Target, ribosome-binding factor A: MKHRLQRVCEVIKRELGLIMVRELTFSSPLVTISAVDITPDLKQAHIFVSAMGTASDRKNALSVLESNRVLMQNELSKRVILKNTPHLYFKFDESIERGSRVLNILEELDLNEPEK

Starting nanobody, numbered sequentially along the chain: QVQLQESGGGLVQAGGSLRLSCTTSGFGFRILILSWFRQAPGEEREFVGAINLLRDRIDYADSVKGRFTISRDNAKNTFYLQMNSLKTEDTAVYYCAALVFLRSGGYYDDDEIYWGQGTQVTVSS

The predicted pose of the binder on its target:
């Protein structure tokens, strides 16, 4: 159950990373997705972002992602077939470092693997 | 698995030229972006330029535009930073860094950015 939720998060992280590089331009040359946390109903995904550079570069990275949320969601739906296309919430990676990774918290929840 | 090695650094007079190389090695990966950074003593690491291989786009920091050029040689698995009209402010350790996509074993666990060890460039007046 929780291993299947982890696999969904890993697939989303991989595909959003590629979409980000292919479709978006940031002030930082090195913007990555450090973690993905998805709700058990697959309706919301928290996307934790890291960016090389200044605080201004990190703010730019979030702003670009927020401004392109619909693009990112549409591209994700073409690459990953899920029961629901999740709404994407973008956050800085540093919020993870204060405690357990969000993914570790999700491991305490049960979730069925999406049908494919 | 992925290794980057810079070379070509050295001492050069202001106004001179130098070409840095970043040789990539390993297997089971694809480079998406290759970037050059530099760091002078007591300063933060500074972006120099990058090539986005998915979009065929090269971007440069304003401080080096028109003087520095990024290129690649796929046969040698090598990226270059050609540095012309060098100034004393270009003195730094230069690093290459790659954002990669791993083909096998390929789950995201951590950062996909790999760094070289750096090469010293010293520009004297």
């Amino acid at each position: 159950m929780k291993h299947r939720l982890q696999r969904v998060c890993e697939v989303i992280k991989r595909e959003l990373g590629l979409i980000m590089v292919r479709e978006l331009t940031f002030s930082s040359p090195l913007v990555t997705i450090s973690a993905v946390d998805i709700t058990p109903d697959l309706k919301q995904a928290h996307i934790f972002v890291s960016a090389m550079g200044t605080a201004s570069d990190r703010k730019n990275a979030l702003s670009v992602l927020e401004s392109n949320r619909v693009l990112m969601q549409n591209e994700l739906s073409k690459r990953v077939i899920l029961k629901n296309t999740p709404h994407l919430y973008f956050k800085f990676d540093e919020s993870i470092e204060r405690g357990s990774r969000v993914l570790n918290i999700l491991e305490e929840l049960d979730l069925n693997e999406p049908e494919k | 698995q992925v290794q980057l090695q810079e070379s070509g650094g050295g001492l050069v007079q202001a106004g001179g030229s130098l070409r840095l190389s970043c040789t990539t090695s390993g297997f089971g990966f694809r480079i998406l972006i290759l970037s050059w950074f530099r760091q002078a003593p007591g300063e933060e690491r500074e972006f120099v330029g990058a090539i986005n291989l998915l979009r065929d786009r090269i971007d440069y920091a304003d401080s080096v535009k028109g003087r520095f050029t990024i290129s690649r040689d796929n046969a040698k698995n090598t990226f270059y930073l050609q540095m012309n009209s060098l100034k004393t402010e270009d003195t730094a350790v230069y690093y290459c860094a790659a954002l990669v996509f791993l083909r096998s074993g390929g789950y995201y666990d951590d950062d996909e950015i790999y760094w070289g060890q750096g090469t010293q460039v010293t520009v004297s007046s």

All structures and binding effects described here come from computation, not from experiment.

The first mutant changes the binder from L to Y at position 32, A to G at 97, L to F at 99 and I to L at 113. With these installed, it is predicted to be an inferior binder, so the start remains the working design. Originally, binder L32 in CDR1 rests on target L18 and V21, and binder I113 in CDR3 on target L30 and T32, while the other two only graze the surface. Larger rings may crowd this hydrophobic patch, but the mutant has no reliable pose to show it.

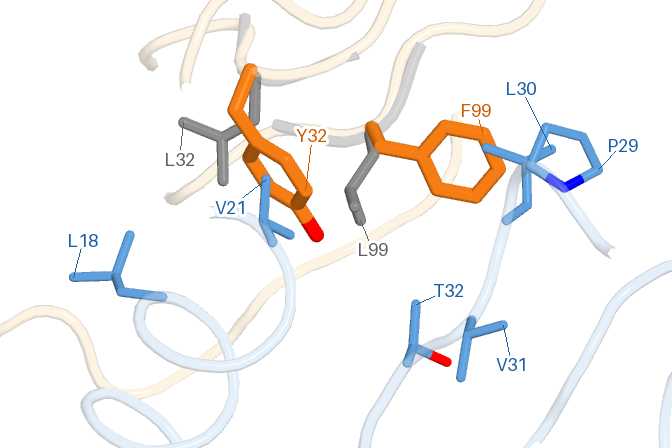
L to F at 99 and L to Y at 32, overlaid on the earlier pose near target L18, V21 and L30, with old side chains gray, new ones orange and target residues blue. Here and below, any dashes link polar atoms that lie close in one sampled model; some don't hold up in repeat predictions, and the text doesn't count them.

The mutant with F to D at position 101 and Y to H at 108, both in CDR3, gains a great deal of predicted affinity and becomes the working design. Binder F101 lies against target R14 and L18, whereas D101 forms a salt bridge with that arginine. Binder H108 gives up the tyrosine's contacts with target K13 and R14 and only brushes E10. The charge pair is a plausible cause, though neither replacement is tested alone.

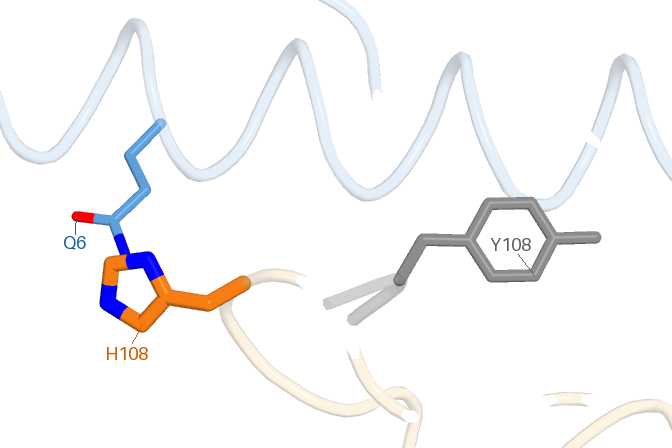
Y to H at 108 near target Q6, with the old binder overlaid on the new pose.

A mutant combining R to W at position 55, D to E at 110, D to A at 111 and E to F at 112 is expected to bind far less strongly. Binder R55 in CDR2 leans on target R22 and hydrogen bonds to T25 and the L24 backbone. Tryptophan is unlikely to reproduce those bonds, but without a dependable structure the three CDR3 replacements remain suspects too.

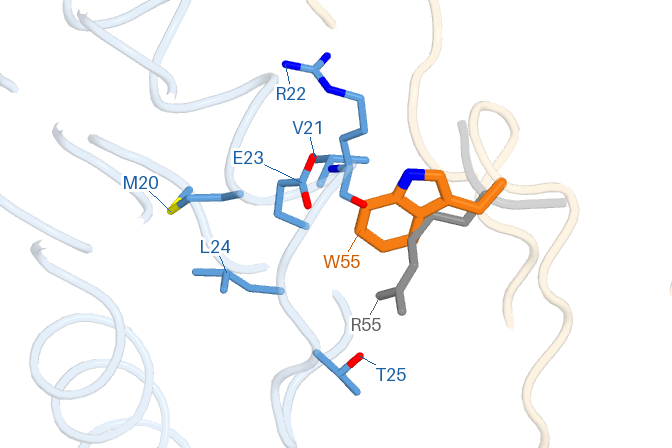
R to W at 55, overlaid on the earlier pose beside target R22, L24 and T25.

With L to F at position 32 alone, the modelled interaction is greatly weakened. The mutant cannot be placed with confidence, but the leucine's seat on target L18 and V21 seems to demand a particular shape as well as hydrophobicity.

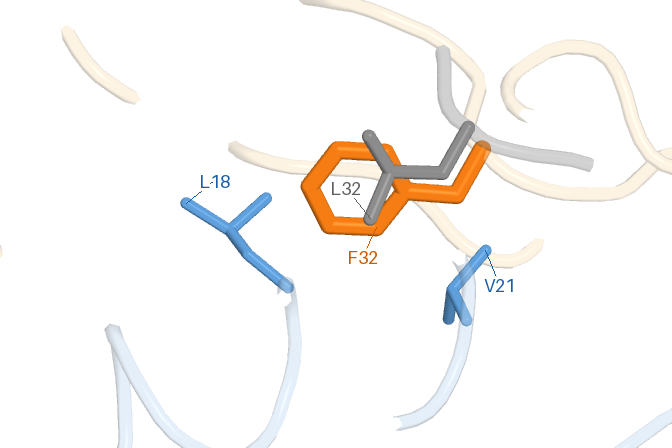
L to F at 32 beside target L18 and V21.

The form with L to I at position 32, N to F at 52, Y to V at 107 and D to R at 110 is predicted to perform far worse than the working design. It removes the CDR2 asparagine that hydrogen bonds to the backbone of target V21 and the tyrosine that rests on target E10. It may also bring a positive charge near target K13. No trustworthy pose emerges, and these effects cannot be separated.

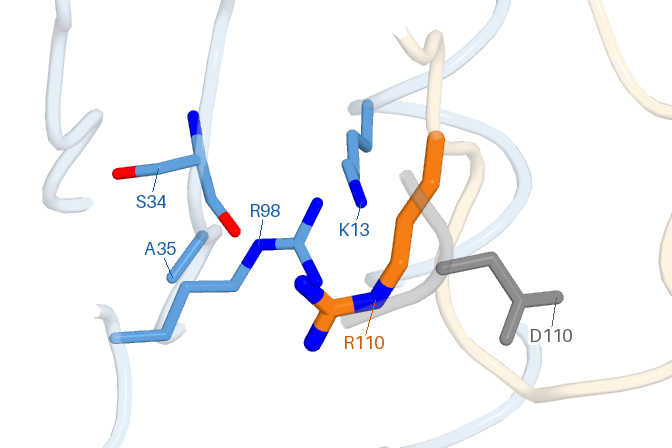
D to R at 110, overlaid on the earlier pose near target K13, S34 and R98.

With Y to G at position 107 and D to Y at 109 installed, the nanobody is predicted to be an equivalent binder, and the pair is not kept. Binder position 107 loses its contact with target E10, and the new Y109 takes it up. One CDR3 ring may simply stand in for the other.

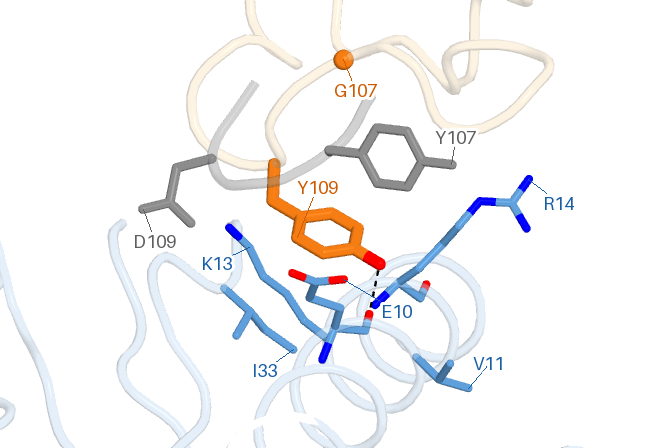
D to Y at 109 and Y to G at 107 near target E10, K13 and R14, with the old binder overlaid on the new pose.

The mutant with D to I at position 109 loses predicted affinity. The aspartate skims target K13 and S34, and the isoleucine skims only K13. Such faint contacts do not explain the loss.

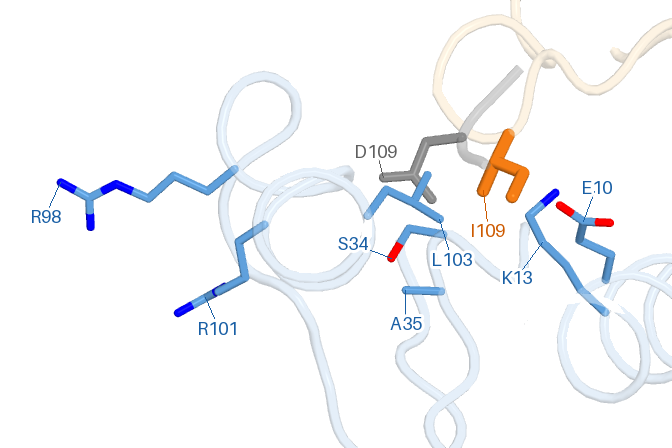
D to I at 109 near target E10, K13 and S34.

A mutant carrying R to E at position 55, R to L at 57, G to K at 106 and D to Y at 109 is expected to bind much less strongly. Both CDR2 arginines reach target T25 in the working design, binder R57 only lightly. Disturbing that edge could be costly, but the pose is uncertain and no replacement can be singled out.

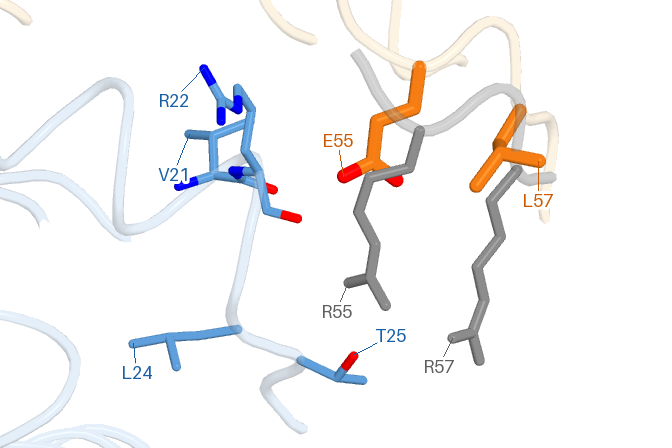
R to E at 55 and R to L at 57 near target R22, L24 and T25.

With L to I at position 32 alone, the computed interaction is severely weakened. Isoleucine matches leucine in size but branches closer to the backbone. Although no reliable pose is available, this suggests that the fit against target L18 and V21 depends on leucine's exact shape.

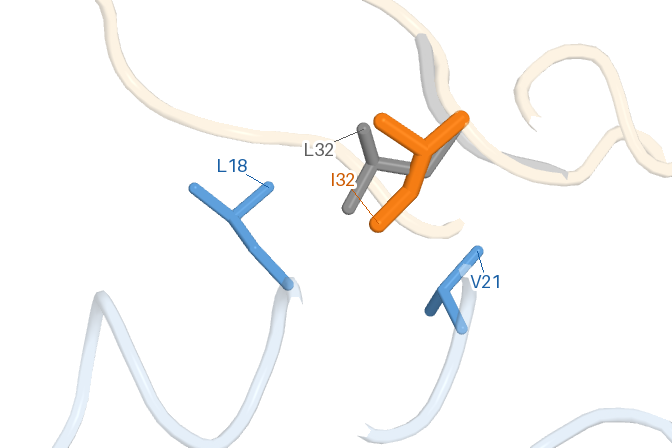
L to I at 32, overlaid on the earlier pose beside target L18 and V21.

The form with R to M at position 55 is predicted to perform far better than the working design and takes its place. Methionine stays against target R22 but gives up the hydrogen bonds to L24 and T25. Elsewhere, binder L54, L99 and R103 gain contacts with target R22, L30 and R14, respectively. A flexible, neutral chain beside the target arginine may let the binder settle closer.

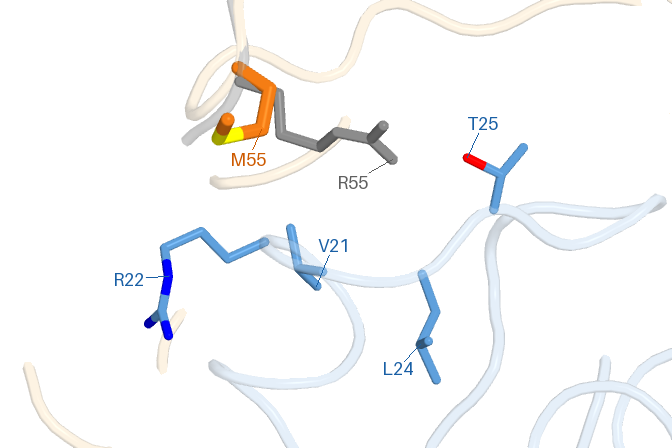
R to M at 55 beside target V21, R22, L24 and T25.

With M to R at position 55, H to Y at 108, D to T at 110 and D to Q at 111 installed, the nanobody is predicted to be a superior binder and becomes the working design. Binder R55 recovers its hydrogen bonds, Y108 grazes target E10, and Q111 newly rests on target G17, while binder T110 makes no lasting contact. Binder L99 loosens from target L30, and binder R103 loses target R14 and a salt bridge with E15. Since arginine at 55 ranks well below methionine in the previous comparison, the gain may come from the CDR3 replacements, though none is isolated.

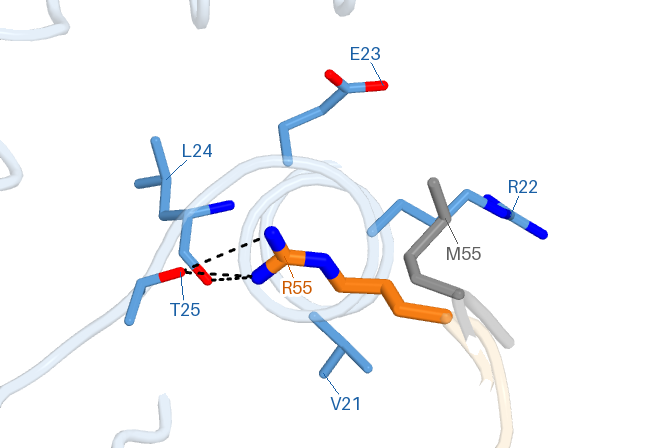
M to R at 55 beside target R22, L24 and T25.

The mutant with L to W at position 32 loses much of its predicted affinity. The leucine now touches only target V21, and tryptophan reaches L18 as well, but binder Q111 comes away from target G17. The bulky ring may gain its contact at the expense of the overall fit along this helix.

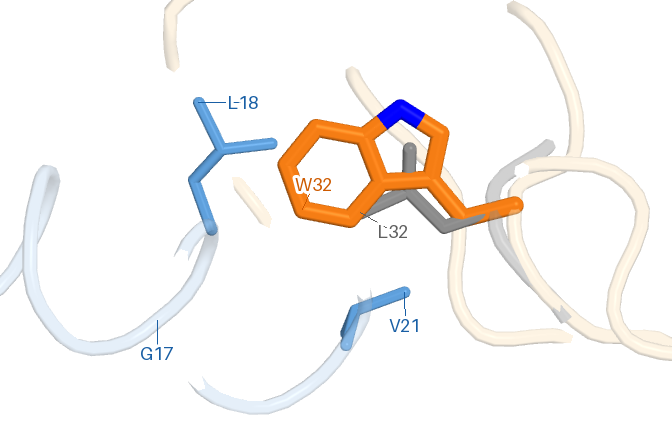
L to W at 32 beside target G17, L18 and V21.

A mutant with T to V at position 110 and I to V at 113 is expected to bind less strongly. Neither side chain at 110 engages the target steadily. At 113, valine is one carbon smaller and barely reaches target L30 and T32, so looser packing is a possible cause.

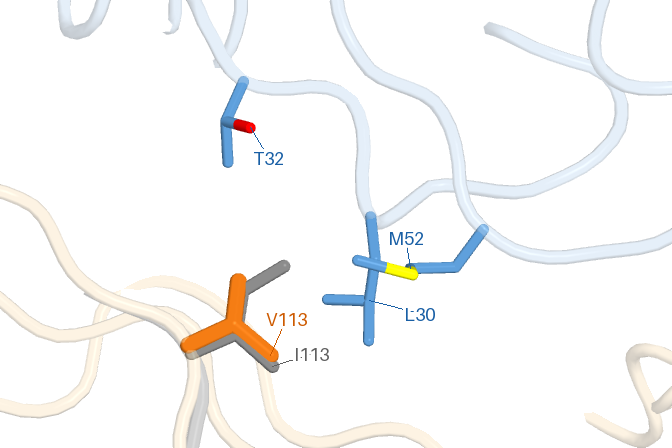
I to V at 113 beside target L30, T32 and M52.

With Y to T at position 107, the modelled interaction is preserved, and the working design stays as it is. Neither residue holds a stable contact with the target at this stage, which probably accounts for the tolerance.

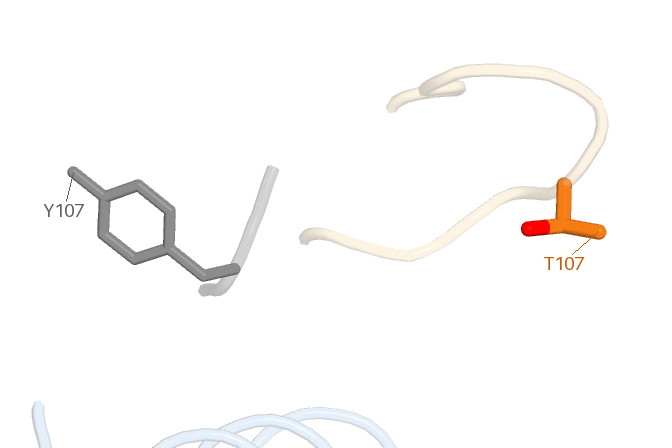
Y to T at 107, with the old binder overlaid on the new pose and no target residue near enough to draw.

The form with D to E at position 101, Y to G at 107, T to V at 110 and I to V at 113 is predicted to perform on a par with the working design and is not adopted. Either acid at 101 only brushes target L18, and binder positions 107 and 110 stay clear. Binder V113 again slackens against target L30 and T32. The replacements at 101 and 107 seem to offset the valine pair, but the contacts do not show how.

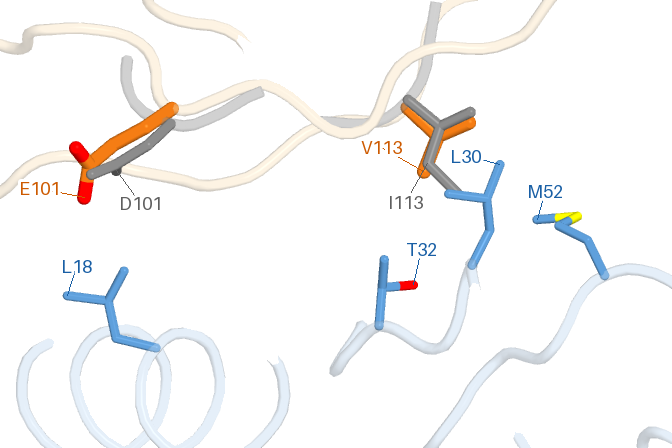
I to V at 113 and D to E at 101 near target L18, L30, T32 and M52.

With A to K at position 97 and D to L at 101 installed, the nanobody is predicted to be a far inferior binder. Small binder A97 sits at the edge of target L30, where a long, charged lysine would plausibly fit poorly. The acid at 101 is also lost, and there is no dependable pose to separate the two effects.

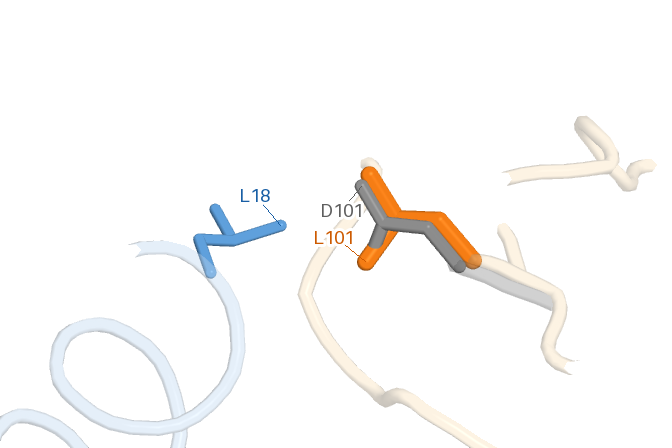
D to L at 101, overlaid on the earlier pose near target L18.

The mutant with S to R at position 35, L to I at 54, R to K at 55 and Q to Y at 111 loses predicted affinity sharply. The original residues lie against target L30, V21, R22 and G17, respectively. Arginine and tyrosine may be too large for their sites, but the mutant's placement is unresolved.

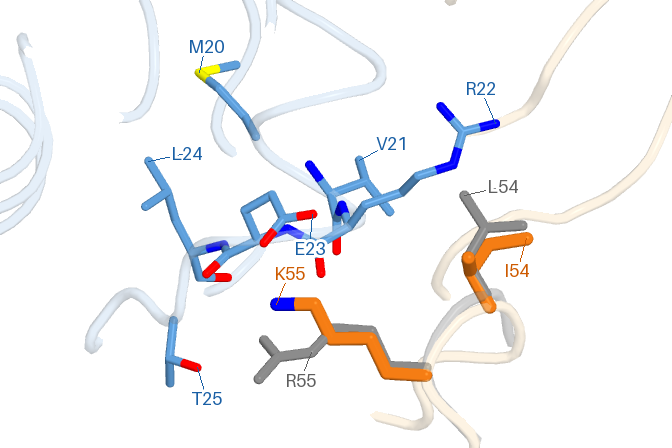
R to K at 55 and L to I at 54, overlaid on the earlier pose near target V21, R22 and T25.

A mutant with I to E at position 33, N to V at 52, L to V at 99 and Y to I at 107 is expected to bind far less strongly. Binder I33 covers target V21, P29 and L30, an unfavorable setting for a charge, and valine at 52 cannot make the asparagine's side-chain hydrogen bond. Both explanations are inferences, as no convincing pose is found.

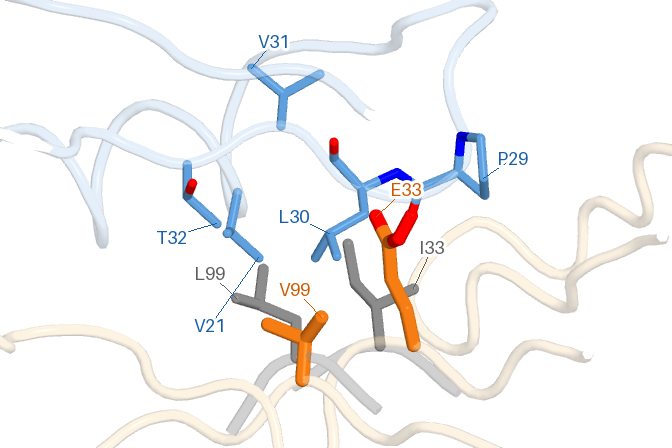
I to E at 33 and L to V at 99 near target V21, P29, L30 and T32.

The best design overall differs from the start by F to D at position 101, D to T at 110 and D to Q at 111. It is predicted to bind far better than the start, with a confidently modelled interface.

Its sequence: QVQLQESGGGLVQAGGSLRLSCTTSGFGFRILILSWFRQAPGEEREFVGAINLLRDRIDYADSVKGRFTISRDNAKNTFYLQMNSLKTEDTAVYYCAALVDLRSGGYYDTQEIYWGQGTQVTVSS

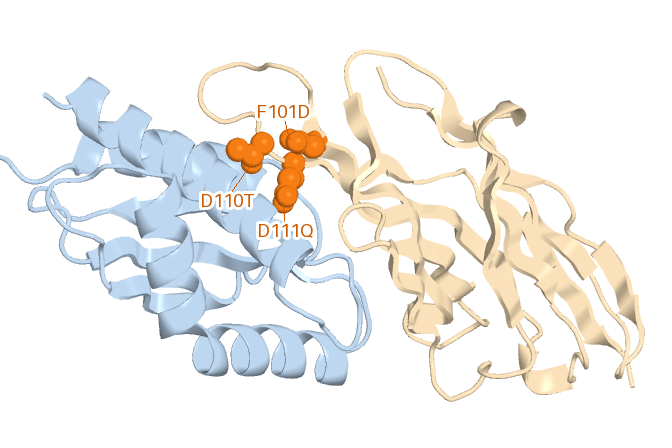
The whole final complex, with the target pale blue, the binder pale orange and side chains that differ from the start as orange spheres.

The predictions favor a binder that covers target V21 and the P29–L30 loop with closely fitting hydrophobic side chains. Binder L32, I33 and L54 surround target V21, whose backbone takes a hydrogen bond from binder N52. Small S35 and A50, aliphatic I113 and the framework aromatics F37, F47 and W115 on the binder cover target P29, L30, T32 and M52 between them.

Beside target R22, binder position 55 suits a long, flexible chain, either methionine or hydrogen-bonding arginine. In CDR3, the favored combination has an acid at 101, threonine at 110 and glutamine at 111 against target G17, although the acid's salt bridge does not persist in the final model. Position 107 is tolerant. The predictions argue most clearly against aromatic residues or isoleucine at 32 and, less directly, against charges facing the hydrophobic patch or the loss of N52.